User: The target is the ribosomal silencing factor RsfS from Verrucomicrobiota.

Target sequence: MKKPSGLALAKLCREISLDKKALNPVIIDLRNIASMTDYFVIVSAQSEPQLKAIANALEKTLKDDHGVRPIATDGFPASQWIVVDYGDVLVHIFHETKRKMYALEELWGDAPVIA

Starting minibinder sequence: EEEFLRELGKKLEKEEKKVEKEVPKEGMKNAAKEILKVAEKFAKRMEEEGEDDPEELDEARNFFVPLHKAALRRVKREKEAAEAQ

Co-folded model of the target and the binder:
Amino acid sequence: MKKPSGLALAKLCREISLDKKALNPVIIDLRNIASMTDYFVIVSAQSEPQLKAIANALEKTLKDDHGVRPIATDGFPASQWIVVDYGDVLVHIFHETKRKMYALEELWGDAPVIA
Amino acid sequence: EEEFLRELGKKLEKEEKKVEKEVPKEGMKNAAKEILKVAEKFAKRMEEEGEDDPEELDEARNFFVPLHKAALRRVKREKEAAEAQ
């Protein structure tokens, strides 16, 4: 069975996050713009427990249902952001205030946004 | 802005030294350049909005380090894929 990668993986991460009530999800296409990954998935959470729940749901669902594990996870709920590196996709889970402060959509504003 | 970028650069160099034997030097240089460019945009925006509180800037340096590490991991994976061909 083929493991999801690239845009398909990005969309799956968005869906899992939405199941945990993540807000304002976006996918940013970084191919030919940045070297660190192909896609950002950026979602917002309203609390530190929700940040942790989203990250845990991503790891558990992708592992159990798709055989996909993260290469690395960084950040902490106490810092109000978590980043999960899946290679082709970096998933950013921000508390709402940190989402607004960093505004990654603006920092990579030349990148296409995928709905 | 200059202090933020200088201190971030030191953190990036520290991460680079951990993997310098495994990651191509040109790829490491490019990865650092990309991170510092985005961090400069961030710092300029924070200064323009009057939100350059030292504690928040210190936290922001810790935010950009994981992105740099992801870039280094990708450079390594691409080198390994090329060598396997």
């Amino acid at each position: 069975m083929k493991k999801p990668s690239g845009l398909a993986l990005a969309k799956l991460c968005r869906e899992i996050s939405l199941d945990k009530k993540a807000l304002n999800p976006v996918i940013i296409d970084l191919r030919n713009i940045a070297s660190m990954t192909d896609y950002f998935v950026i979602v917002s959470a309203q609390s530190e427990p929700q940040l942790k729940a989203i990250a845990n749901a991503l790891e558990k669902t992708l592992k159990d249902d798709h055989g996909v594990r993260p290469i690395a996870t960084d950040g902490f709920p106490a810092s109000q952001w978590i980043v999960v590196d899946y290679g082709d996709v970096l998933v950013h889970i921000f508390h709402e205030t940190k989402r607004k402060m960093y505004a990654l959509e603006e920092l990579w504003g030349d990148a296409p946004v995928i709905a | 802005e200059e202090e933020f970028l200088r201190e971030l650069g030191k953190k990036l160099e520290k991460e680079e030294k951990k993997v310098e034997k495994e990651v191509p030097k040109e790829g490491m240089k490019n990865a650092a350049k990309e991170i510092l460019k985005v961090a400069e945009k961030f710092a300029k925006r924070m200064e323009e909005e009057g939100e350059d509180d030292p504690e928040e800037l210190d936290e922001a340096r810790n935010f950009f380090v994981p992105l740099h590490k992801a870039a280094l991991r990708r450079v390594k994976r691409e080198k390994e894929a090329a060598e396997a061909q």

Expert: All structures and effects described here come from a structure prediction model, and real binding may differ.

User: In the binder's second helix, Lys41 hydrogen-bonds to the backbone of target Leu107. What does p.Lys41Arg do?

Expert: The prediction is essentially unchanged, so the starting design remains the baseline. Arginine makes the same bond, suggesting that either long, basic side chain can serve here.

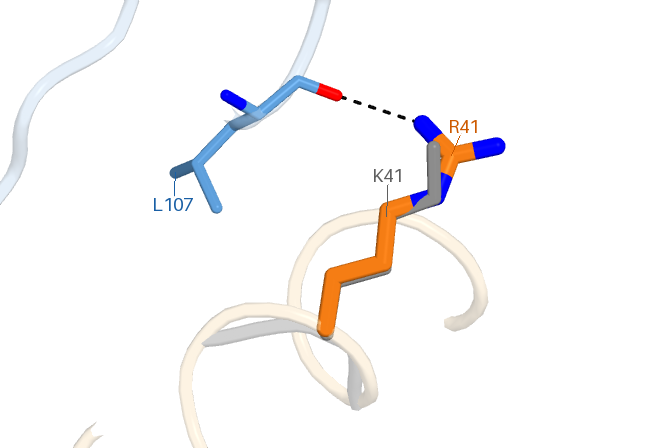
Binder substitution p.Lys41Arg beside target Leu107, with the old side chain in gray, the new one in orange and target residues in blue. In every panel, a dashed line is a polar contact in that particular model; the text counts only contacts that most of the models share.

User: What about p.Arg45Thr/p.Ala70Gly? Binder Arg45 bonds to the backbone of target Met101 and Tyr102 and forms a salt bridge with Glu106. Ala70, in the binder's third helix, rests on target Leu90.

Expert: This variant comes out behind in the prediction. Thr45 has no lasting target contact, and Gly70 only grazes target Met36 and Asp85. Glycine removes a packing methyl group and tends to loosen helices, but either substitution could be responsible.

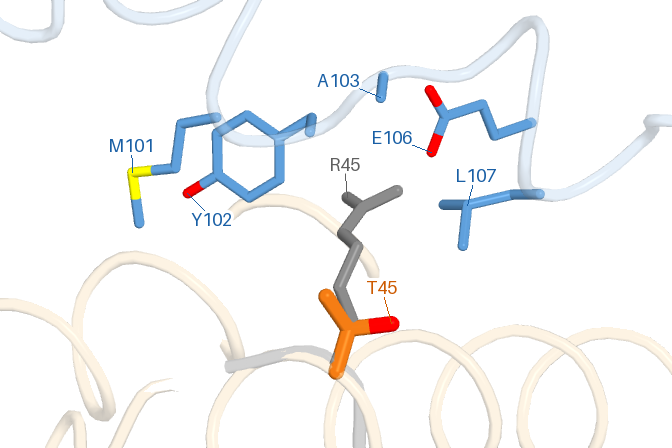
Binder substitution p.Arg45Thr with target Met101, Tyr102, Glu106 and neighbors.

User: And p.Arg45Gln/p.Arg77Ala, which replaces that same arginine and another lying against target Ile71?

Expert: The calculation finds little difference, and the baseline stays. Gln45 just brushes target Glu106 and Leu107, while Ala77 has no persistent contact. Both arginines appear dispensable, so losing Arg45's bonds may not explain the previous result.

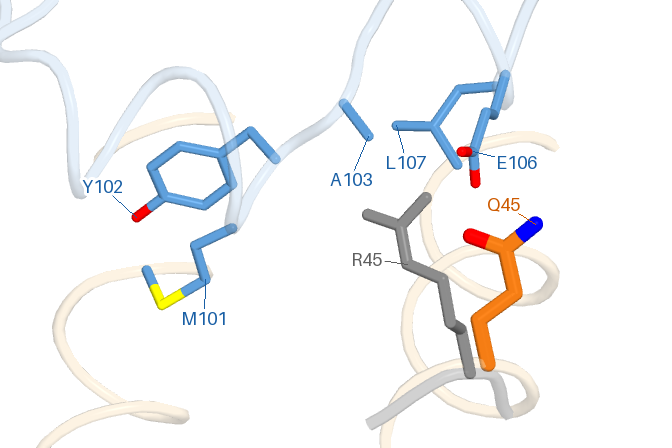
Binder substitution p.Arg45Gln with target Met101, Tyr102, Glu106 and Leu107.

User: Binder Glu34 hydrogen-bonds to the side chain and backbone of Ser35 in a target loop, and Ala70 sits on target Leu90. How does p.Glu34Lys/p.Ala70Arg fare?

Expert: The calculation disfavors it. Lys34 lies against target Ile33 and Ala34 without the serine bonds. Arg70 keeps the Leu90 contact and pairs with target Asp74 and Asp85, but binder Arg73 loses its own bridge to Asp74. The new arginine may partly compete with an existing one, though the two substitutions cannot be separated.

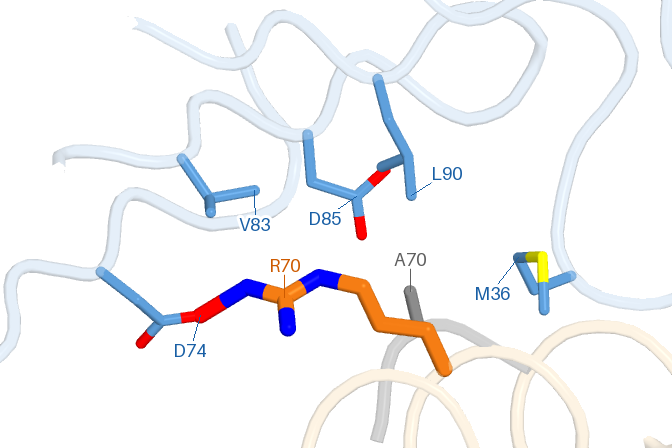
Binder substitution p.Ala70Arg with target Asp74, Asp85 and Leu90.

User: What if only that Ser35-bonding glutamate changes, in p.Glu34Trp?

Expert: That also falls behind in the prediction. Tryptophan touches target Ile33, Ser35 and Trp108 but makes no hydrogen bond to the serine. As with lysine, the loop seems to miss an acceptor, and extra bulk does not compensate.

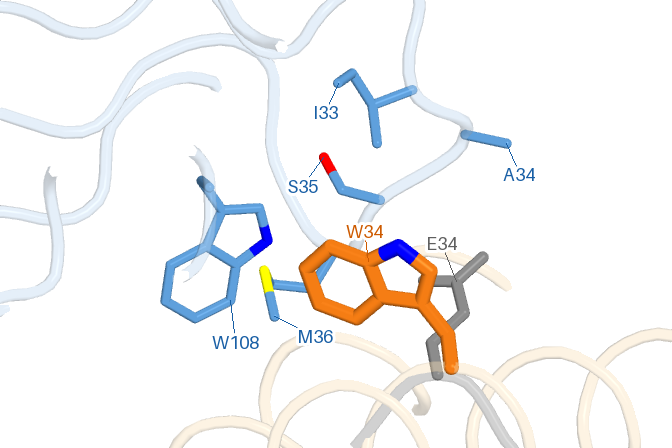
Binder substitution p.Glu34Trp with target Ile33, Ser35 and Trp108.

User: Leu67, in the binder's third helix, leans on target Met36. What happens with p.Leu67Gly?

Expert: It is strongly disfavored, and the model cannot place the binder on the target with confidence. There are no reliable new contacts to interpret. Glycine plausibly leaves a hydrophobic cavity and weakens the helix.

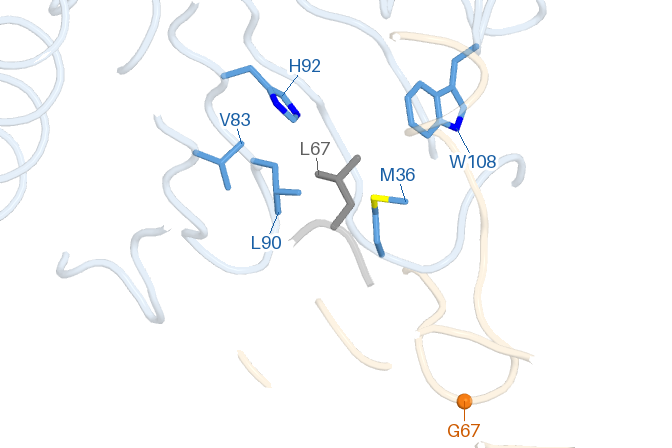
Binder substitution p.Leu67Gly, overlaid on the baseline pose, with target Met36, Leu90, His92 and Trp108.

User: Glu51 lies in a binder loop and has no regular contact with the target. What does p.Glu51Tyr give?

Expert: It comes out ahead in the prediction and becomes the baseline. Tyr51 itself only skims target Met101. Elsewhere, binder Phe63 gains target Val83 and His92, and binder Glu59 trades a salt bridge with target Lys98 for a hydrogen bond to Trp81. Binder Arg73 and Arg74 lose target Asp74 and Met36, respectively. The benefit may come from a small shift in how the binder sits.

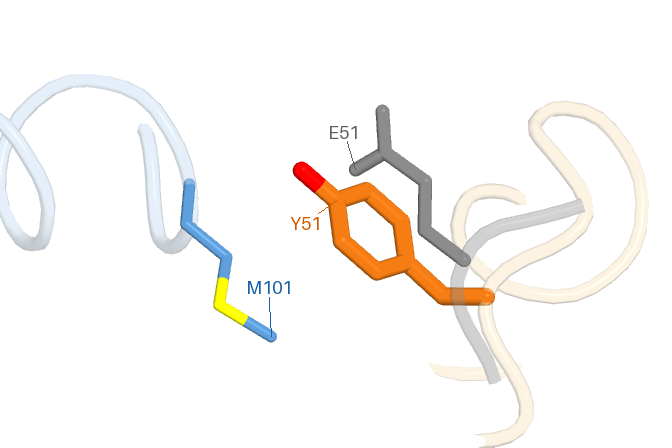
Binder substitution p.Glu51Tyr near target Met101.

User: Next is p.Arg45Phe/p.Pro66Arg. Binder Arg45 holds target Met101, Tyr102 and Glu106, while Pro66 lies against Asp74 and Trp81 on the target's sheet.

Expert: This variant lands far behind in the prediction. Phe45 hardly reaches Met101, and Arg66 touches Asp74 and bonds to the Trp81 backbone. Binder Phe42 and Phe63 lose target Met101 and Phe94, respectively. Added bulk may disturb the hydrophobic fit, but neither substitution can be singled out.

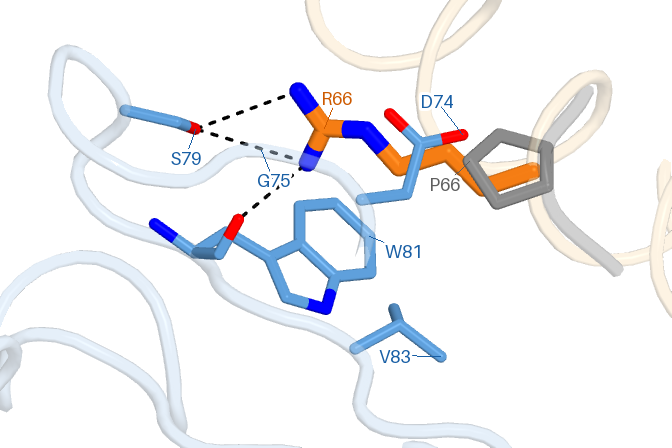
Binder substitution p.Pro66Arg with target Asp74, Trp81 and Val83.

User: Back at the leucine touching target Met36, how does p.Leu67Glu compare?

Expert: The calculation disfavors it heavily. Glu67 contacts target Met36 and His92, while binder Met46 comes off target Met101 and binder Phe63 off Val83. Burying a carboxylate in largely nonpolar surroundings is probably costly. Together with the glycine result, this suggests the position needs hydrophobic bulk.

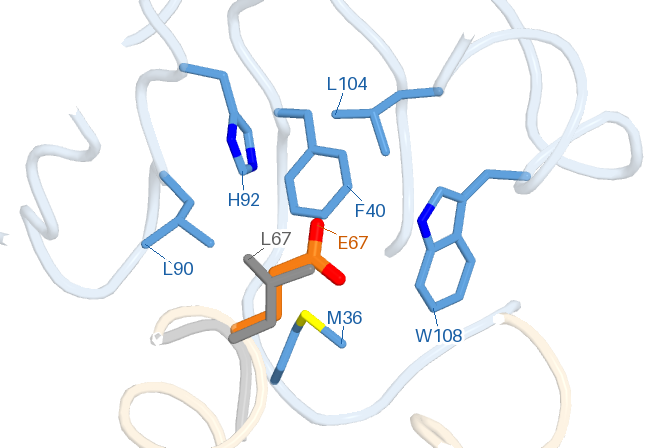
Binder substitution p.Leu67Glu with target Met36, His92 and neighbors.

User: Binder Arg74 bonds to the backbone of target Thr37 and forms a salt bridge with Asp38. What about p.Arg74Phe?

Expert: It comes out behind the baseline in the prediction. The ring lies along target Ser35, Met36 and Thr37 but can make neither polar interaction. Binder Phe63 and Leu67 also lose some packing, although binder Arg77 gains a bond to target Gly87. This acidic loop appears to prefer a positively charged donor.

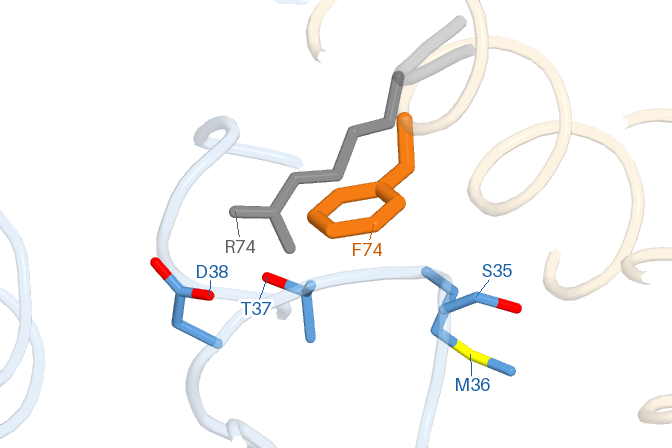
Binder substitution p.Arg74Phe with target Ser35, Met36, Thr37 and Asp38.

User: Consider p.Ala60Trp/p.Pro66Ala. Binder Ala60 touches target Tyr102, and Pro66 touches target Asp74 and Trp81.

Expert: The prediction is about level, so neither is carried forward. Trp60 reaches Met101 as well as Tyr102, and Ala66 keeps proline's partners. There seems to be room for a large ring at 60 and no strict need for proline at 66.

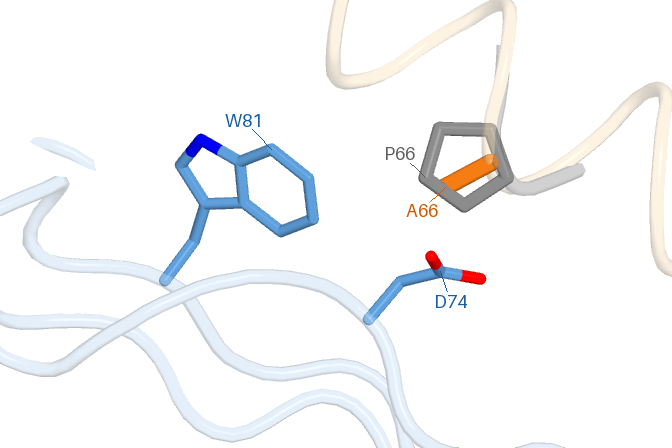
Binder substitution p.Pro66Ala with target Asp74 and Trp81.

User: And p.Glu56Gln/p.Arg74Ile? Binder Glu56 lightly touches target Lys98 and Met101, and Arg74 holds target Thr37 and Asp38.

Expert: The pair is strongly disfavored by the calculation. Gln56 only brushes Met101, Ile74 rests on target Met36 without arginine's polar bonds, and binder Arg73 loses packing against target Asp85. This fits the phenylalanine result at 74, though removing the charge near Lys98 may contribute.

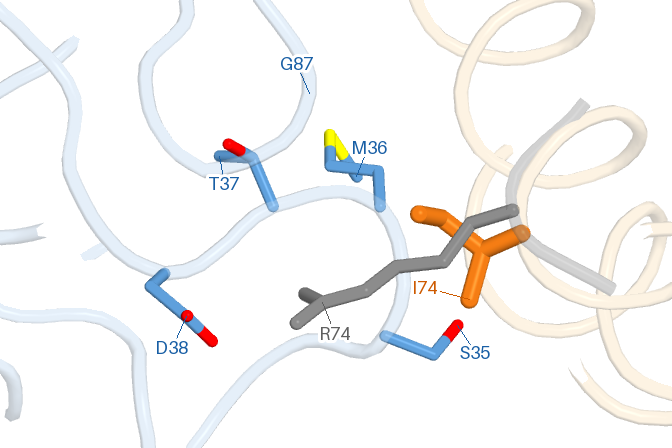
Binder substitution p.Arg74Ile with target Met36, Thr37 and Asp38.

User: Ile35, in the binder's second helix, makes only marginal contact with target Met36. What does p.Ile35Phe do?

Expert: It drops well behind in the prediction, by a large margin. Phe35 does press on Met36, but binder Phe63 loses target Val83 and His92, and binder Glu59 loses its bond to target Trp81. The larger ring may nudge the binder out of its close fit against the sheet.

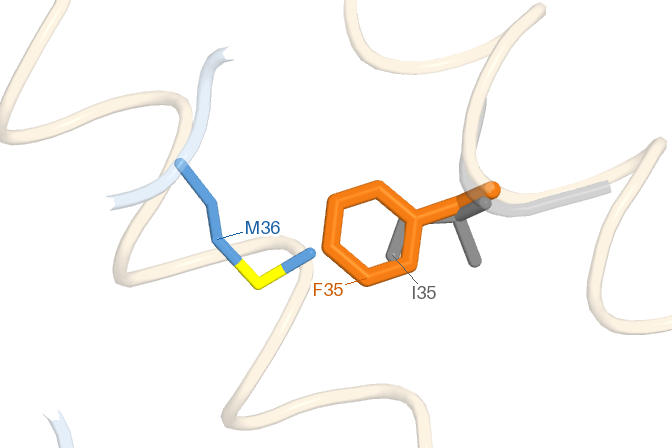
Binder substitution p.Ile35Phe beside target Met36.

User: How about p.Ile35Val/p.Phe63Tyr? Besides that isoleucine near target Met36, it changes binder Phe63, which nestles among target Trp81, Val83, His92, Phe94, Tyr102 and Leu104.

Expert: The calculation shows no clear preference, and the baseline is kept. Val35 still just grazes Met36. Tyr63 retains all of phenylalanine's partners and adds a hydrogen bond to His92. The pocket seems to accept either ring, with the new bond perhaps only repaying the cost of burying a hydroxyl.

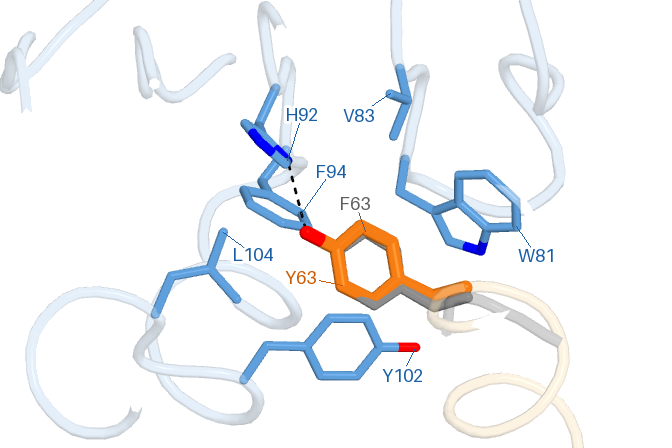
Binder substitution p.Phe63Tyr with target Trp81, Val83, His92, Phe94, Tyr102 and Leu104.

User: Asn62, in the binder's third helix, is just within reach of target Trp81. What is the result of p.Asn62Phe?

Expert: The variant is disfavored in the prediction. Phe62 makes no closer contact with Trp81, while binder Phe63 loses target Val83 and His92 and binder Glu59 loses its Trp81 bond. The new ring's own contacts do not explain that shift.

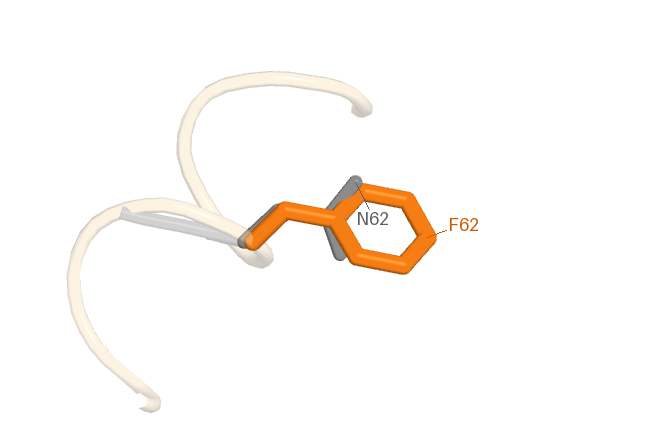
Binder substitution p.Asn62Phe, with no target residue close enough to be drawn.

User: What about p.Pro66Val/p.Ala71Gln? Binder Pro66 sits on target Asp74 and Trp81, and Ala71 on target Met36.

Expert: The calculation favors this pair, and both join Tyr51 in the baseline. Val66 keeps proline's partners and adds target Val83. Gln71 stays on Met36 and hydrogen-bonds to target Ser35. Binder Glu59 gains target Ser79, while binder Leu67 leaves Met36. Alanine at 66 brought no gain in its pairing, so removing proline may not be enough. Valine's packing, glutamine's bond or both could account for the result.

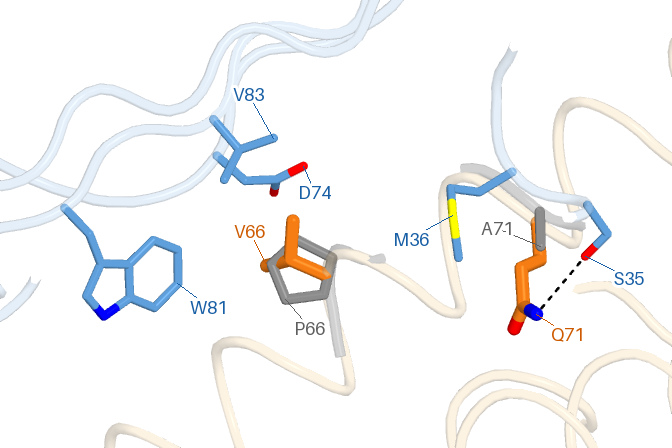
Binder substitutions p.Pro66Val/p.Ala71Gln with target Ser35, Met36, Asp74, Trp81 and Val83.

User: Binder Phe63 still occupies the pocket lined by target Trp81, Val83, His92, Phe94, Tyr102 and Leu104. How does p.Phe63Thr do?

Expert: It comes out far behind in the prediction. Thr63 touches only Trp81 and Tyr102, hydrogen-bonding to the latter. Unlike tyrosine, it probably leaves much of the pocket empty, which a polar bond cannot make up for.

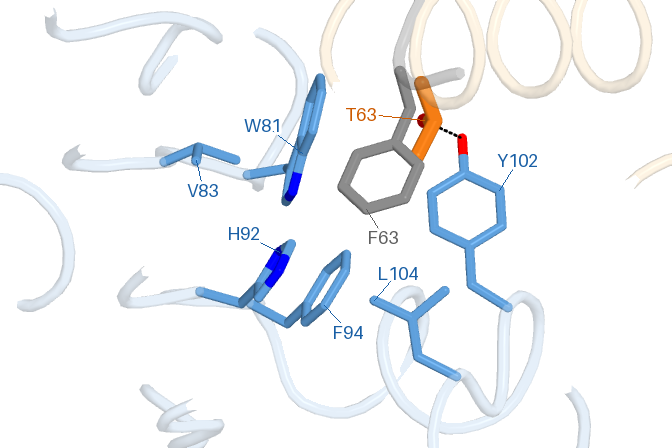
Binder substitution p.Phe63Thr with target Trp81, Tyr102 and the surrounding pocket residues.

User: Glu1, at the binder's N-terminus, has no sustained target contact. What does p.Glu1Ser do?

Expert: It comes out ahead in the prediction and becomes the baseline. Ser1 does not engage the target either, so contacts offer no explanation. Serine can cap the start of a helix, but that is only a guess here.

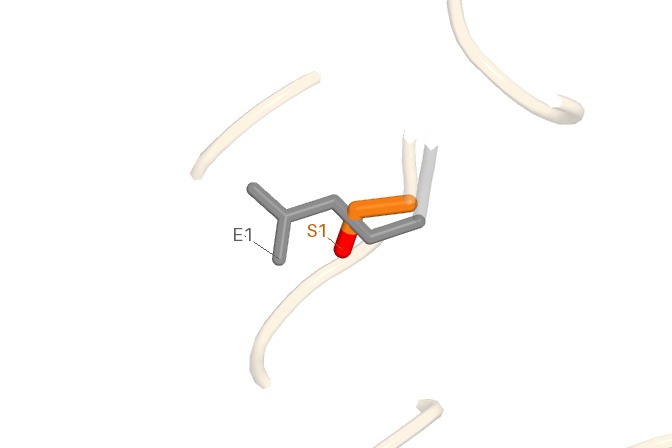
Binder substitution p.Glu1Ser, with no target residue near enough to be shown.

User: Which design is best overall, and what does this target want from a binder?

Expert: The best carries p.Glu1Ser/p.Glu51Tyr/p.Pro66Val/p.Ala71Gln. It comes out far ahead of the starting design in the prediction, with a confidently modelled interface.

Final sequence: SEEFLRELGKKLEKEEKKVEKEVPKEGMKNAAKEILKVAEKFAKRMEEEGYDDPEELDEARNFFVVLHKAQLRRVKREKEAAEAQ

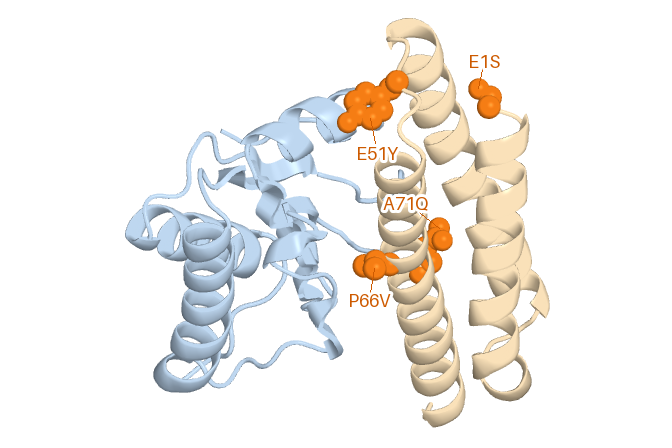
The final complex, with the target in pale blue, the binder in pale orange and side chains that differ from the start as orange spheres.

The predictions favor a hydrophobic center with polar bonds around it. Binder position 63 needs an aromatic ring, phenylalanine or tyrosine, in the pocket between the target's sheet and its Tyr102 and Leu104. Position 67 favors a hydrophobic side chain such as leucine, which finally rests on target Trp108. Binder Val38, Phe42, Met46 and Phe64, though never varied, cover the patch formed by target Met101, Tyr102, Leu107 and Trp108, with binder Tyr51 at its edge.

Along the target loop from Ser35 to Asp38, the predictions favor an acceptor such as glutamate at binder position 34 and arginine at 74. Valine at 66 and glutamine at 71 are favored as a pair. Position 41 accepts lysine or arginine, and the arginines at 45 and 77 appear less important than their contacts suggest.

The calculations argue against a small residue at 63, glycine or a negative charge at 67, hydrophobic replacements at 34 or 74, and phenylalanine at 35 or 62. With less certainty, because they appear only in pairs, they also disfavor glycine or arginine at 70, arginine at 66, and threonine or phenylalanine at 45.